# Changing a minibinder against Acinetobacter DinB

The target is damage-inducible protein DinB from Acinetobacter, possibly a single domain of it.

Target sequence: MSTSFKHYFLMMAYYNQWANQKLFAALSNLTEAQLNQDGGAYFRTVLHTANHLLIGDILWFERIRGLEPSNYALDDLIYTELKQLKQARFELDVRLLDLIMQSEPIKFDHFIKYLRRGQFYTEPLHEILAHIFNHQAHHRGQMHSMLHALTGESLELDLIFFQREYSHIYRLPQI

Starting minibinder, 66 residues: MEDIEIVFFNYDKDDGKPYVVIAYSDGSGDELSLEEALKLLKEYKEDNEDDSFIESVIKFLEELLK

Modelled complex:
């Protein structure tokens, strides 16, 4: 049995839950001053980077589901407390997993149309999902780097570590 | 007392029912039904009153079990 987009993105969605929970557990030890400290990242701080990442995923989720788009700018600070971000991140990660689980395999080749800044775009679902998880990894790396600079703490967030420990939750039985 | 490190939602490959995987800081884990996970997390919360993540998971489980 060959791997499908559905199987691949289920793995990525499970990894996303794992990686975000590990990161946010470590971020929970930062003070408010540290969360708001300019760490040199594109969005400057851990708090802003976490907000951006959440907003990006909310907007993509809405586009995929055909929902009315939320009125967020990509640099908005919609949650000022890490506990609110952690809750929203957890819930959205579960909903993203559920979206992938409930999608028929053919749906990953279907095109999503959406409007952004007065311009229409059309992309297949599998390219949008690839972007979502790549964008997650990109900004998770920025937050991890800032965490390390603030505390000296390092996390083992590589996908391969998740796969070695948790392949049993997503991998199909061998035939 | 082992601290909870990770909470996964998963689906059983054979019957498709949702379940929860809890990973603890000592490397051990539990695989629980939604109802079992809710009970365990409520008991955990009694000793960990300020854990807002666990409160969020409990609330989410309660919504799923309605």
């Amino acid at each position: 049995m060959s791997t499908s987009f559905k199987h691949y993105f289920l793995m990525m969605a499970y990894y996303n839950q794992w990686a975000n929970q590990k990161l946010f557990a470590a971020l929970s030890n930062l003070t408010e001053a540290q969360l708001n400290q300019d760490g040199g990242a594109y969005f400057r701080t851990v708090l802003h980077t976490a907000n951006h990442l959440l907003i990006g995923d909310i907007l993509w989720f809405e586009r995929i589901r055909g929902l009315e788009p939320s009125n967020y700018a990509l640099d908005d600070l919609i949650y000022t407390e890490l506990k609110q971000l952690k809750q929203a991140r957890f819930e959205l990660d579960v909903r993203l997993l559920d979206l992938i689980m409930q999608s028929e395999p053919i749906k990953f080749d279907h095109f999503i149309k959406y409007l952004r800044r007065g311009q229409f775009y059309t992309e297949p679902l599998h390219e949008i999902l690839a972007h979502i998880f790549n964008h997650q990894a990109h900004h998770r790396g920025q937050m991890h780097s800032m965490l390390h600079a603030l505390t000296g703490e390092s996390l083992e967030l590589d996908l391969i570590f998740f796969q070695r420990e948790y392949s049993h939750i997503y991998r199909l039985p061998q035939i | 007392m082992e601290d909870i490190e990770i909470v996964f939602f998963n689906y059983d490959k054979d019957d498709g029912k949702p379940y929860v995987v809890i990973a603890y800081s000592d490397g051990s884990g539990d695989e629980l039904s939604l109802e079992e996970a809710l009970k365990l997390l409520k008991e955990y919360k009694e000793d960990n009153e300020d854990d807002s993540f666990i409160e969020s998971v409990i609330k989410f489980l309660e919504e799923l079990l309605k």

The site is mostly helical. Binder strand 1 runs past target Y14, W18 and Q21 and reaches Y166 and I169, while binder helix 2 lies along the target helix carrying K83, F90 and V94.

All structures and binding outcomes here are computed by a model, not measured. Each round changes the best binder so far, called the reference, and is compared with it.

## Round 1: K13->I

The K13->I variant's predicted affinity for the target decreases. In the reference, this loop lysine hydrogen-bonds to the backbone of target H168 and R171 and rests against Y170. An isoleucine side chain cannot make those bonds, which may explain the loss, though the variant cannot be placed reliably. K13 stays.

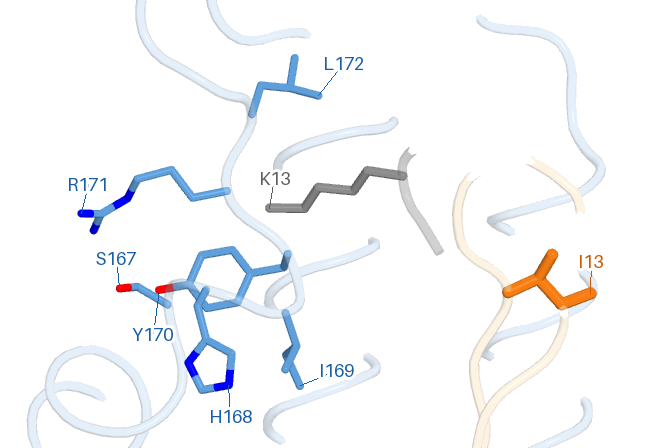
K13->I overlaid on the reference pose near target H168, Y170 and R171, with the old side chain gray, the new one orange and target residues blue. These views use one predicted model apiece and draw its polar contacts as dashes; only those that persist from model to model count as bonds in the text.

## Round 2: S56->I

My prediction is that S56->I strengthens binding. On helix 2, serine's hydrogen bond to target Q87 gives way to isoleucine lying against K86, Q87 and F90. The wider nonpolar contact probably outweighs the lost bond, and binder S52 also gains a hydrogen bond to target K86. This variant becomes the reference.

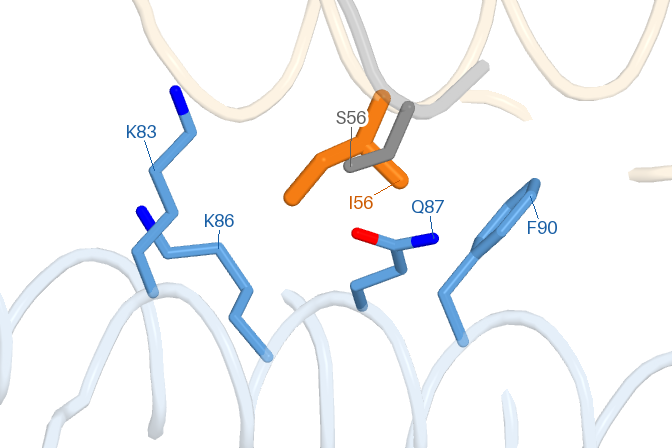
S56->I beside target K83, K86, Q87 and F90.

## Round 3: E63->K

There is reason to expect that E63->K makes binding neither stronger nor weaker. The helix 2 glutamate has no lasting target partner, whereas lysine forms a salt bridge with target E91. Water may compete well enough to cancel the benefit. The reference keeps E63.

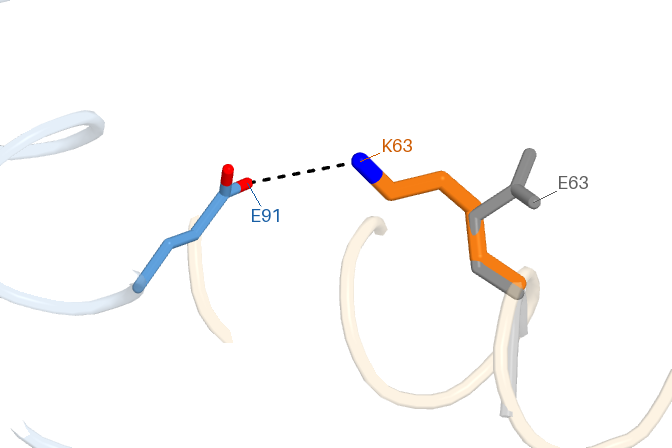
E63->K beside target E91.

## Round 4: E5->Y and V57->N

With E5->Y and V57->N, predicted affinity falls sharply. In the reference, E5 on strand 1 only grazes target Q21 and K22, while V57 on helix 2 meets target F90. The variant has no dependable pose. A polar amide may suit F90 poorly, but the effects cannot be separated. Both changes are dropped.

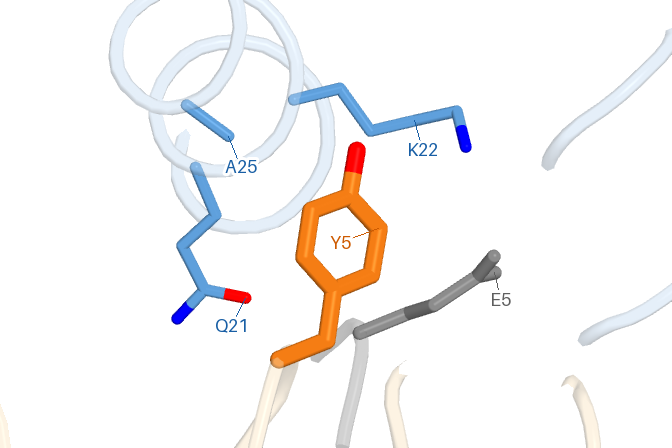
E5->Y near target Q21, K22 and A25.

## Round 5: S52->N

I expect that S52->N leaves binding about unchanged. At this helix 2 position, both serine and asparagine touch target K83 and hydrogen-bond to K86, so either small polar residue seems to serve. S52 stays.

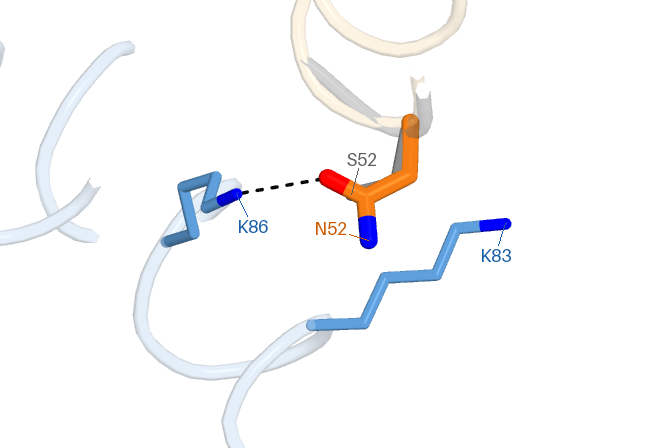
S52->N beside target K83 and K86.

## Round 6: A23->V and G29->E

There is reason to expect that A23->V with G29->E makes binding stronger. On strand 2, valine keeps alanine's contact with target Y166. On strand 3, glycine has no steady partner, but glutamate reaches target H168 and hydrogen-bonds to it. Binder F8 and V21 also pick up target Q17 and I169, respectively. This round alone cannot divide the credit, and both changes enter the reference.

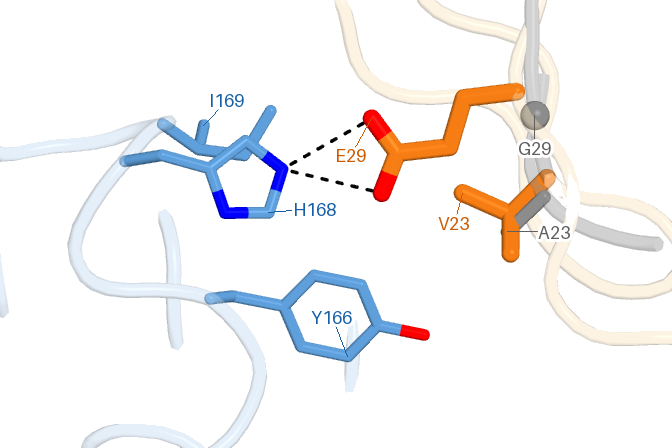
A23->V and G29->E near target Y166, H168 and I169.

## Round 7: E29->G

The E29->G variant's modelled affinity decreases. Restoring glycine removes the hydrogen bond and packing with target H168. Because binder V23 remains, this isolates a contribution from the glutamate, which stays.

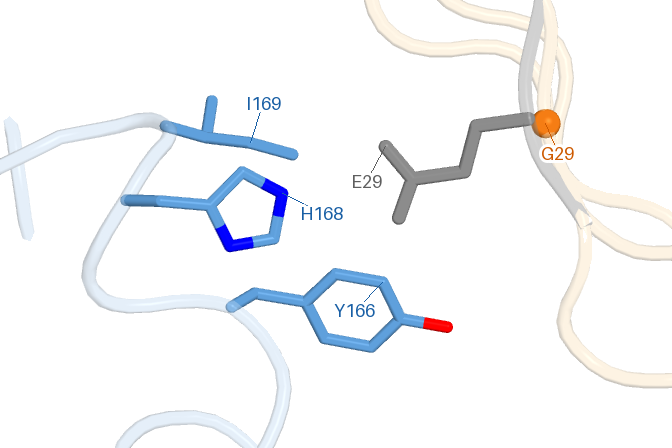
E29->G near target Y166, H168 and I169.

## Round 8: V7->Q

My prediction is that V7->Q greatly weakens binding. V7 on strand 1 hydrogen-bonds to target Q21 through its backbone, and the variant cannot be docked with confidence. Glutamine has the same backbone, so that contact does not explain the loss. Perhaps the branched valine holds the strand in shape. V7 stays.

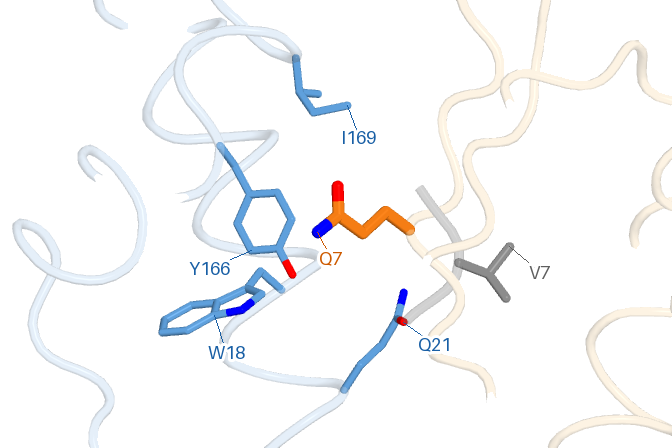
V7->Q overlaid on the reference pose near target W18, Q21, Y166 and I169.

## Round 9: S52->D and F53->D

There is reason to expect that S52->D with F53->D makes binding weaker. These helix 2 aspartates form salt bridges with target K83 and K86, respectively. However, binder S52's hydrogen bond to K86 disappears, as do F53's packing against target Q21 and F90 and binder E55's bridge to K83. The new charge pairs apparently do not cover those losses, and neither change is kept.

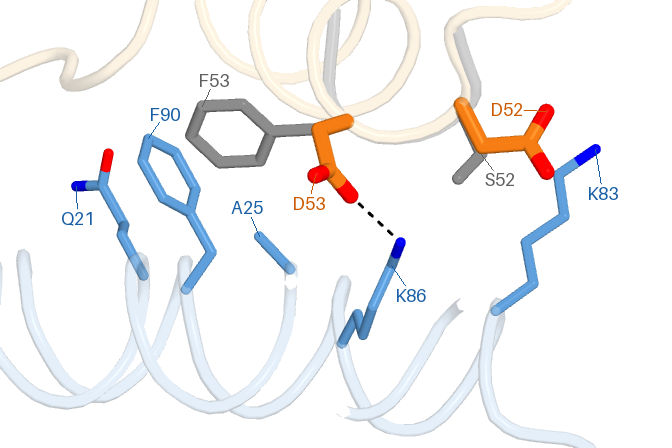
S52->D and F53->D near target Q21, K83, K86 and F90.

## Round 10: I6->Q and E55->D

With I6->Q and E55->D, computed affinity drops steeply. Glutamine on strand 1 still touches target W18 and Q21, but offers a polar group where isoleucine offers hydrocarbon. The shorter aspartate on helix 2 loses the salt bridge to target K83, and binder V21 leaves target I169. Either change could be responsible, and both are dropped.

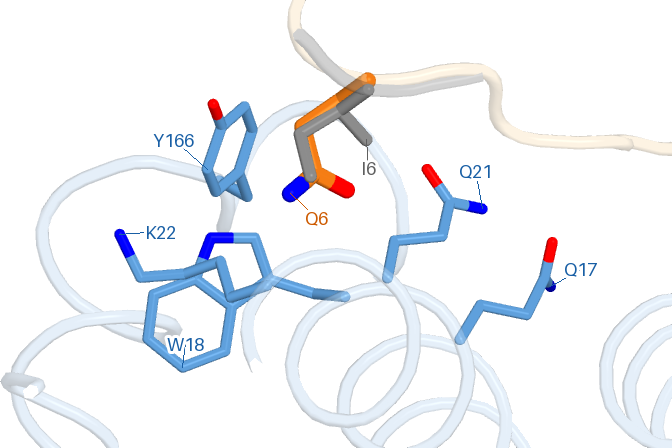
I6->Q near target Q17, W18 and Q21.

## Round 11: E5->M and F60->V

I expect that E5->M with F60->V weakens binding greatly. Strand 1 position 5 only brushes target Q21 with either residue. On helix 2, F60 spans target F90, E91 and V94, while valine no longer reaches V94. Losing the ring is the likelier cause, though it is not tested alone. The reference stands.

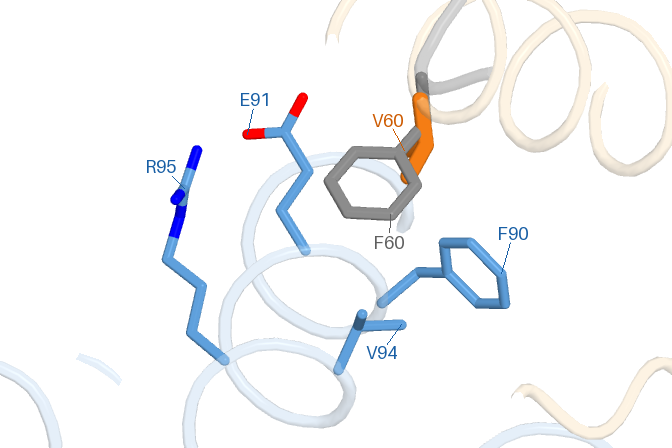
F60->V beside target F90, E91 and V94.

## Round 12: V57->Y

There is reason to expect that V57->Y makes binding much weaker. Tyrosine trades valine's contact with target F90 for packing against V94 and a hydrogen bond to Q17. The binder shifts, and although strand 1 gains contacts with target Y14 and K22, its I6 and V7 lose target Q21. The ring is probably too bulky for the original arrangement. V57 stays.

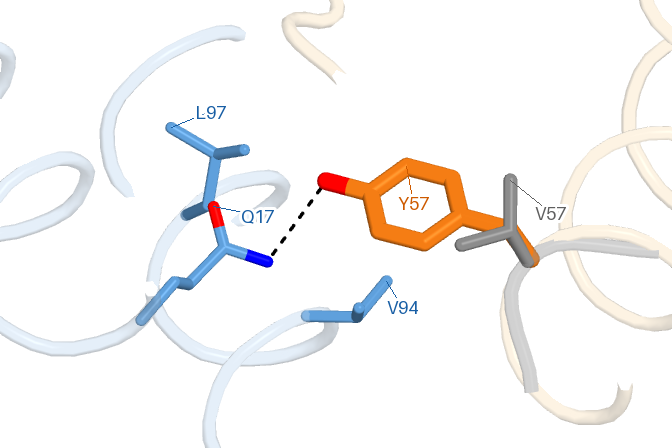
V57->Y near target Q17, V94 and L97, with the old binder overlaid on the new pose.

## Round 13: E29->F

The E29->F variant's predicted affinity decreases. Phenylalanine still lies against target H168 but lacks the hydrogen bond, and binder V21 loses target I169. Simply touching the histidine seems insufficient, so E29 stays.

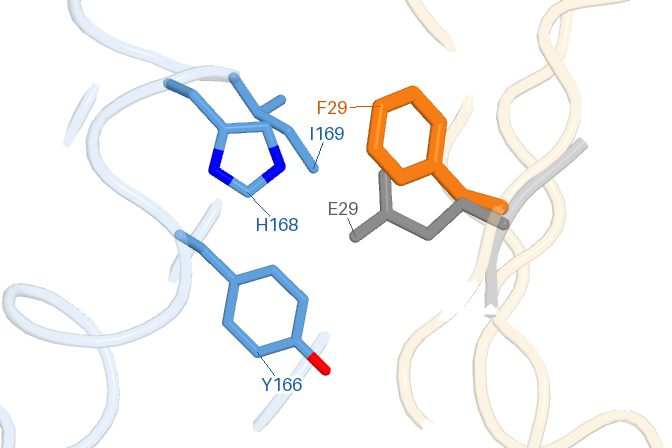
E29->F near target Y166, H168 and I169.

## Round 14: N10->V and Y19->R

My prediction is that N10->V with Y19->R strengthens binding. Valine on strand 1 gives up asparagine's hydrogen bond to target Y14 but stays against it. Binder Y11 gains a backbone hydrogen bond to Y14, and K13 recovers its bonds to the backbone of target H168 and R171, which are missing in the reference. Contacts with target Q17 and I169, from binder F8 and V21, lapse.

Position 19 on strand 2 has no steady target contact with either residue. Valine's preference for strands may settle its neighbors, but arginine could act indirectly. Both changes enter the reference.

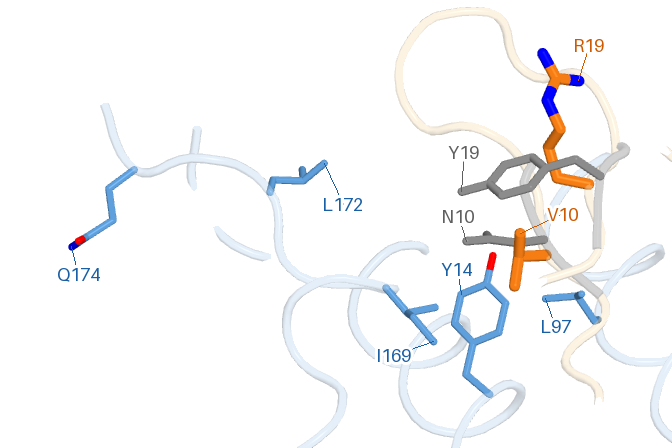
N10->V and Y19->R with target Y14, L97, I169 and L172.

## Round 15: V23->Y and E29->H

There is reason to expect that V23->Y with E29->H makes binding neither stronger nor weaker. Tyrosine keeps the contact with target Y166 and adds packing and a hydrogen bond to H168, which the new histidine hardly reaches. One position seems to take over the other's job. Neither change is kept.

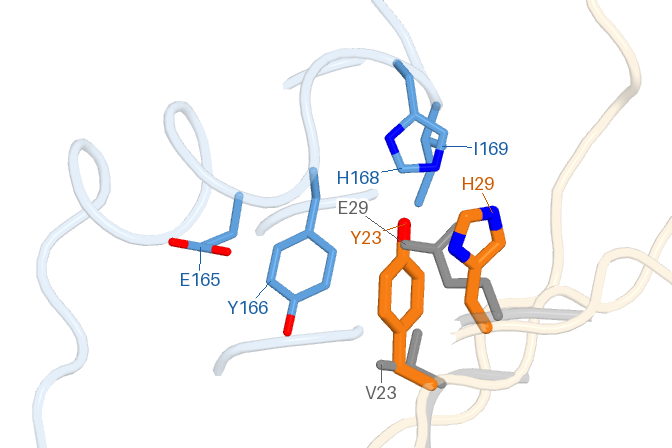
V23->Y and E29->H near target Y166, H168 and I169.

## Round 16: F60->Y

The F60->Y variant's modelled affinity is roughly maintained. Both rings cover target F90, E91 and V94, suggesting that the aromatic surface matters and the hydroxyl adds little. F60 stays.

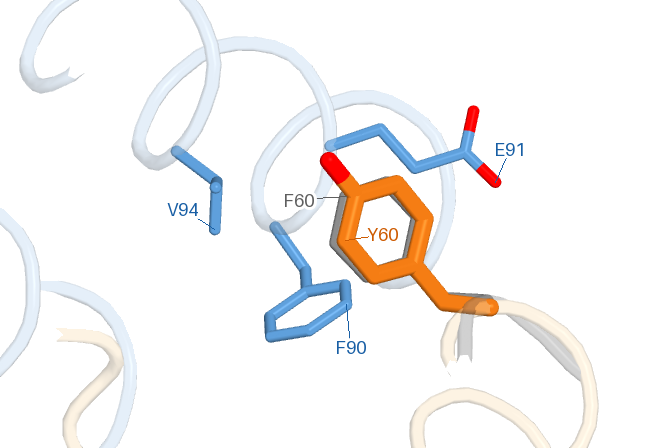
F60->Y beside target F90, E91 and V94.

## Round 17: V7->N and E55->Q

I expect that V7->N with E55->Q severely weakens binding. The backbone bond to target Q21 and the salt bridge to K83 both vanish. The binder shifts, pulling its I6 and F8 off target W18. This resembles earlier losses involving these positions, though neither change is isolated here. Both are dropped.

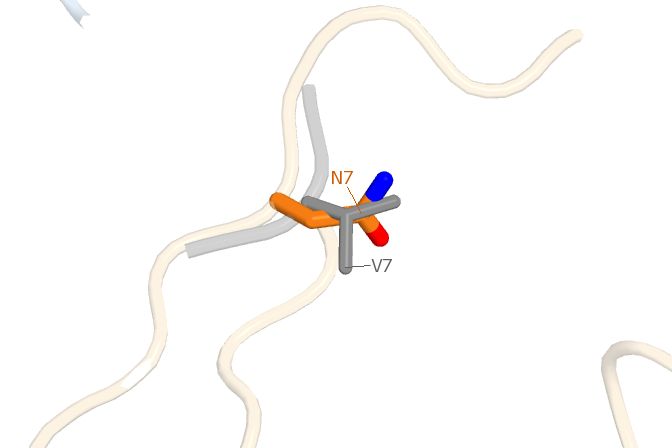
V7->N with the old binder overlaid on the new pose and no target residue near enough to draw.

## Round 18: V57->L

There is reason to expect that V57->L makes binding weaker. Leucine touches target F90 as valine does, but neighboring binder I56 loses its own contact with that ring. The longer side chain may crowd the patch. V57 stays.

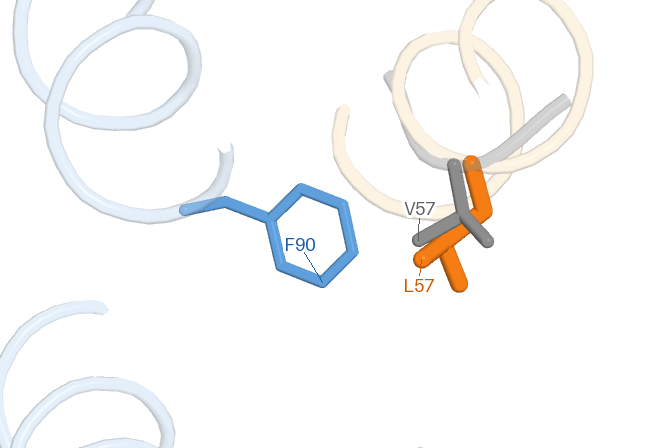
V57->L beside target F90.

## The resulting design

The best design is the round 14 reference, carrying N10->V, Y19->R, A23->V, G29->E and S56->I. It is predicted to bind far better than the start, with a confidently modelled interface.

Final sequence: MEDIEIVFFVYDKDDGKPRVVIVYSDGSEDELSLEEALKLLKEYKEDNEDDSFIEIVIKFLEELLK

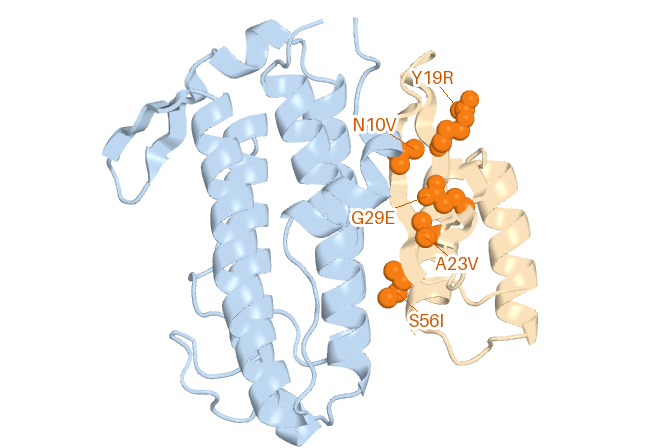
The final complex, with the target pale blue, the binder pale orange and side chains that differ from the start as orange spheres.

## What the target wants

On binder strand 1, the predictions favor a largely nonpolar run: I6 and F8 against target W18, V7 with its backbone bonded to target Q21, and V10 and Y11 at target Y14. Valine at 10 is supported only together with R19.

On helix 2, they favor nonpolar packing around target F90, with phenylalanine at 53, isoleucine at 56, compact valine at 57 and an aromatic ring at 60. Beside these, serine or asparagine at 52 and glutamate at 55 meet target K83.

Around target H168, they favor hydrogen bonds, from binder K13 to its backbone and from E29, or from Y23 when paired with H29.

They disfavor polar residues at binder position 7, larger ones at 57, and removing the bonds to target H168. Paired changes also caution against a polar residue at 6, losing the rings at 53 or 60, and replacing E55. Added salt bridges bring no predicted gain in the variants tried.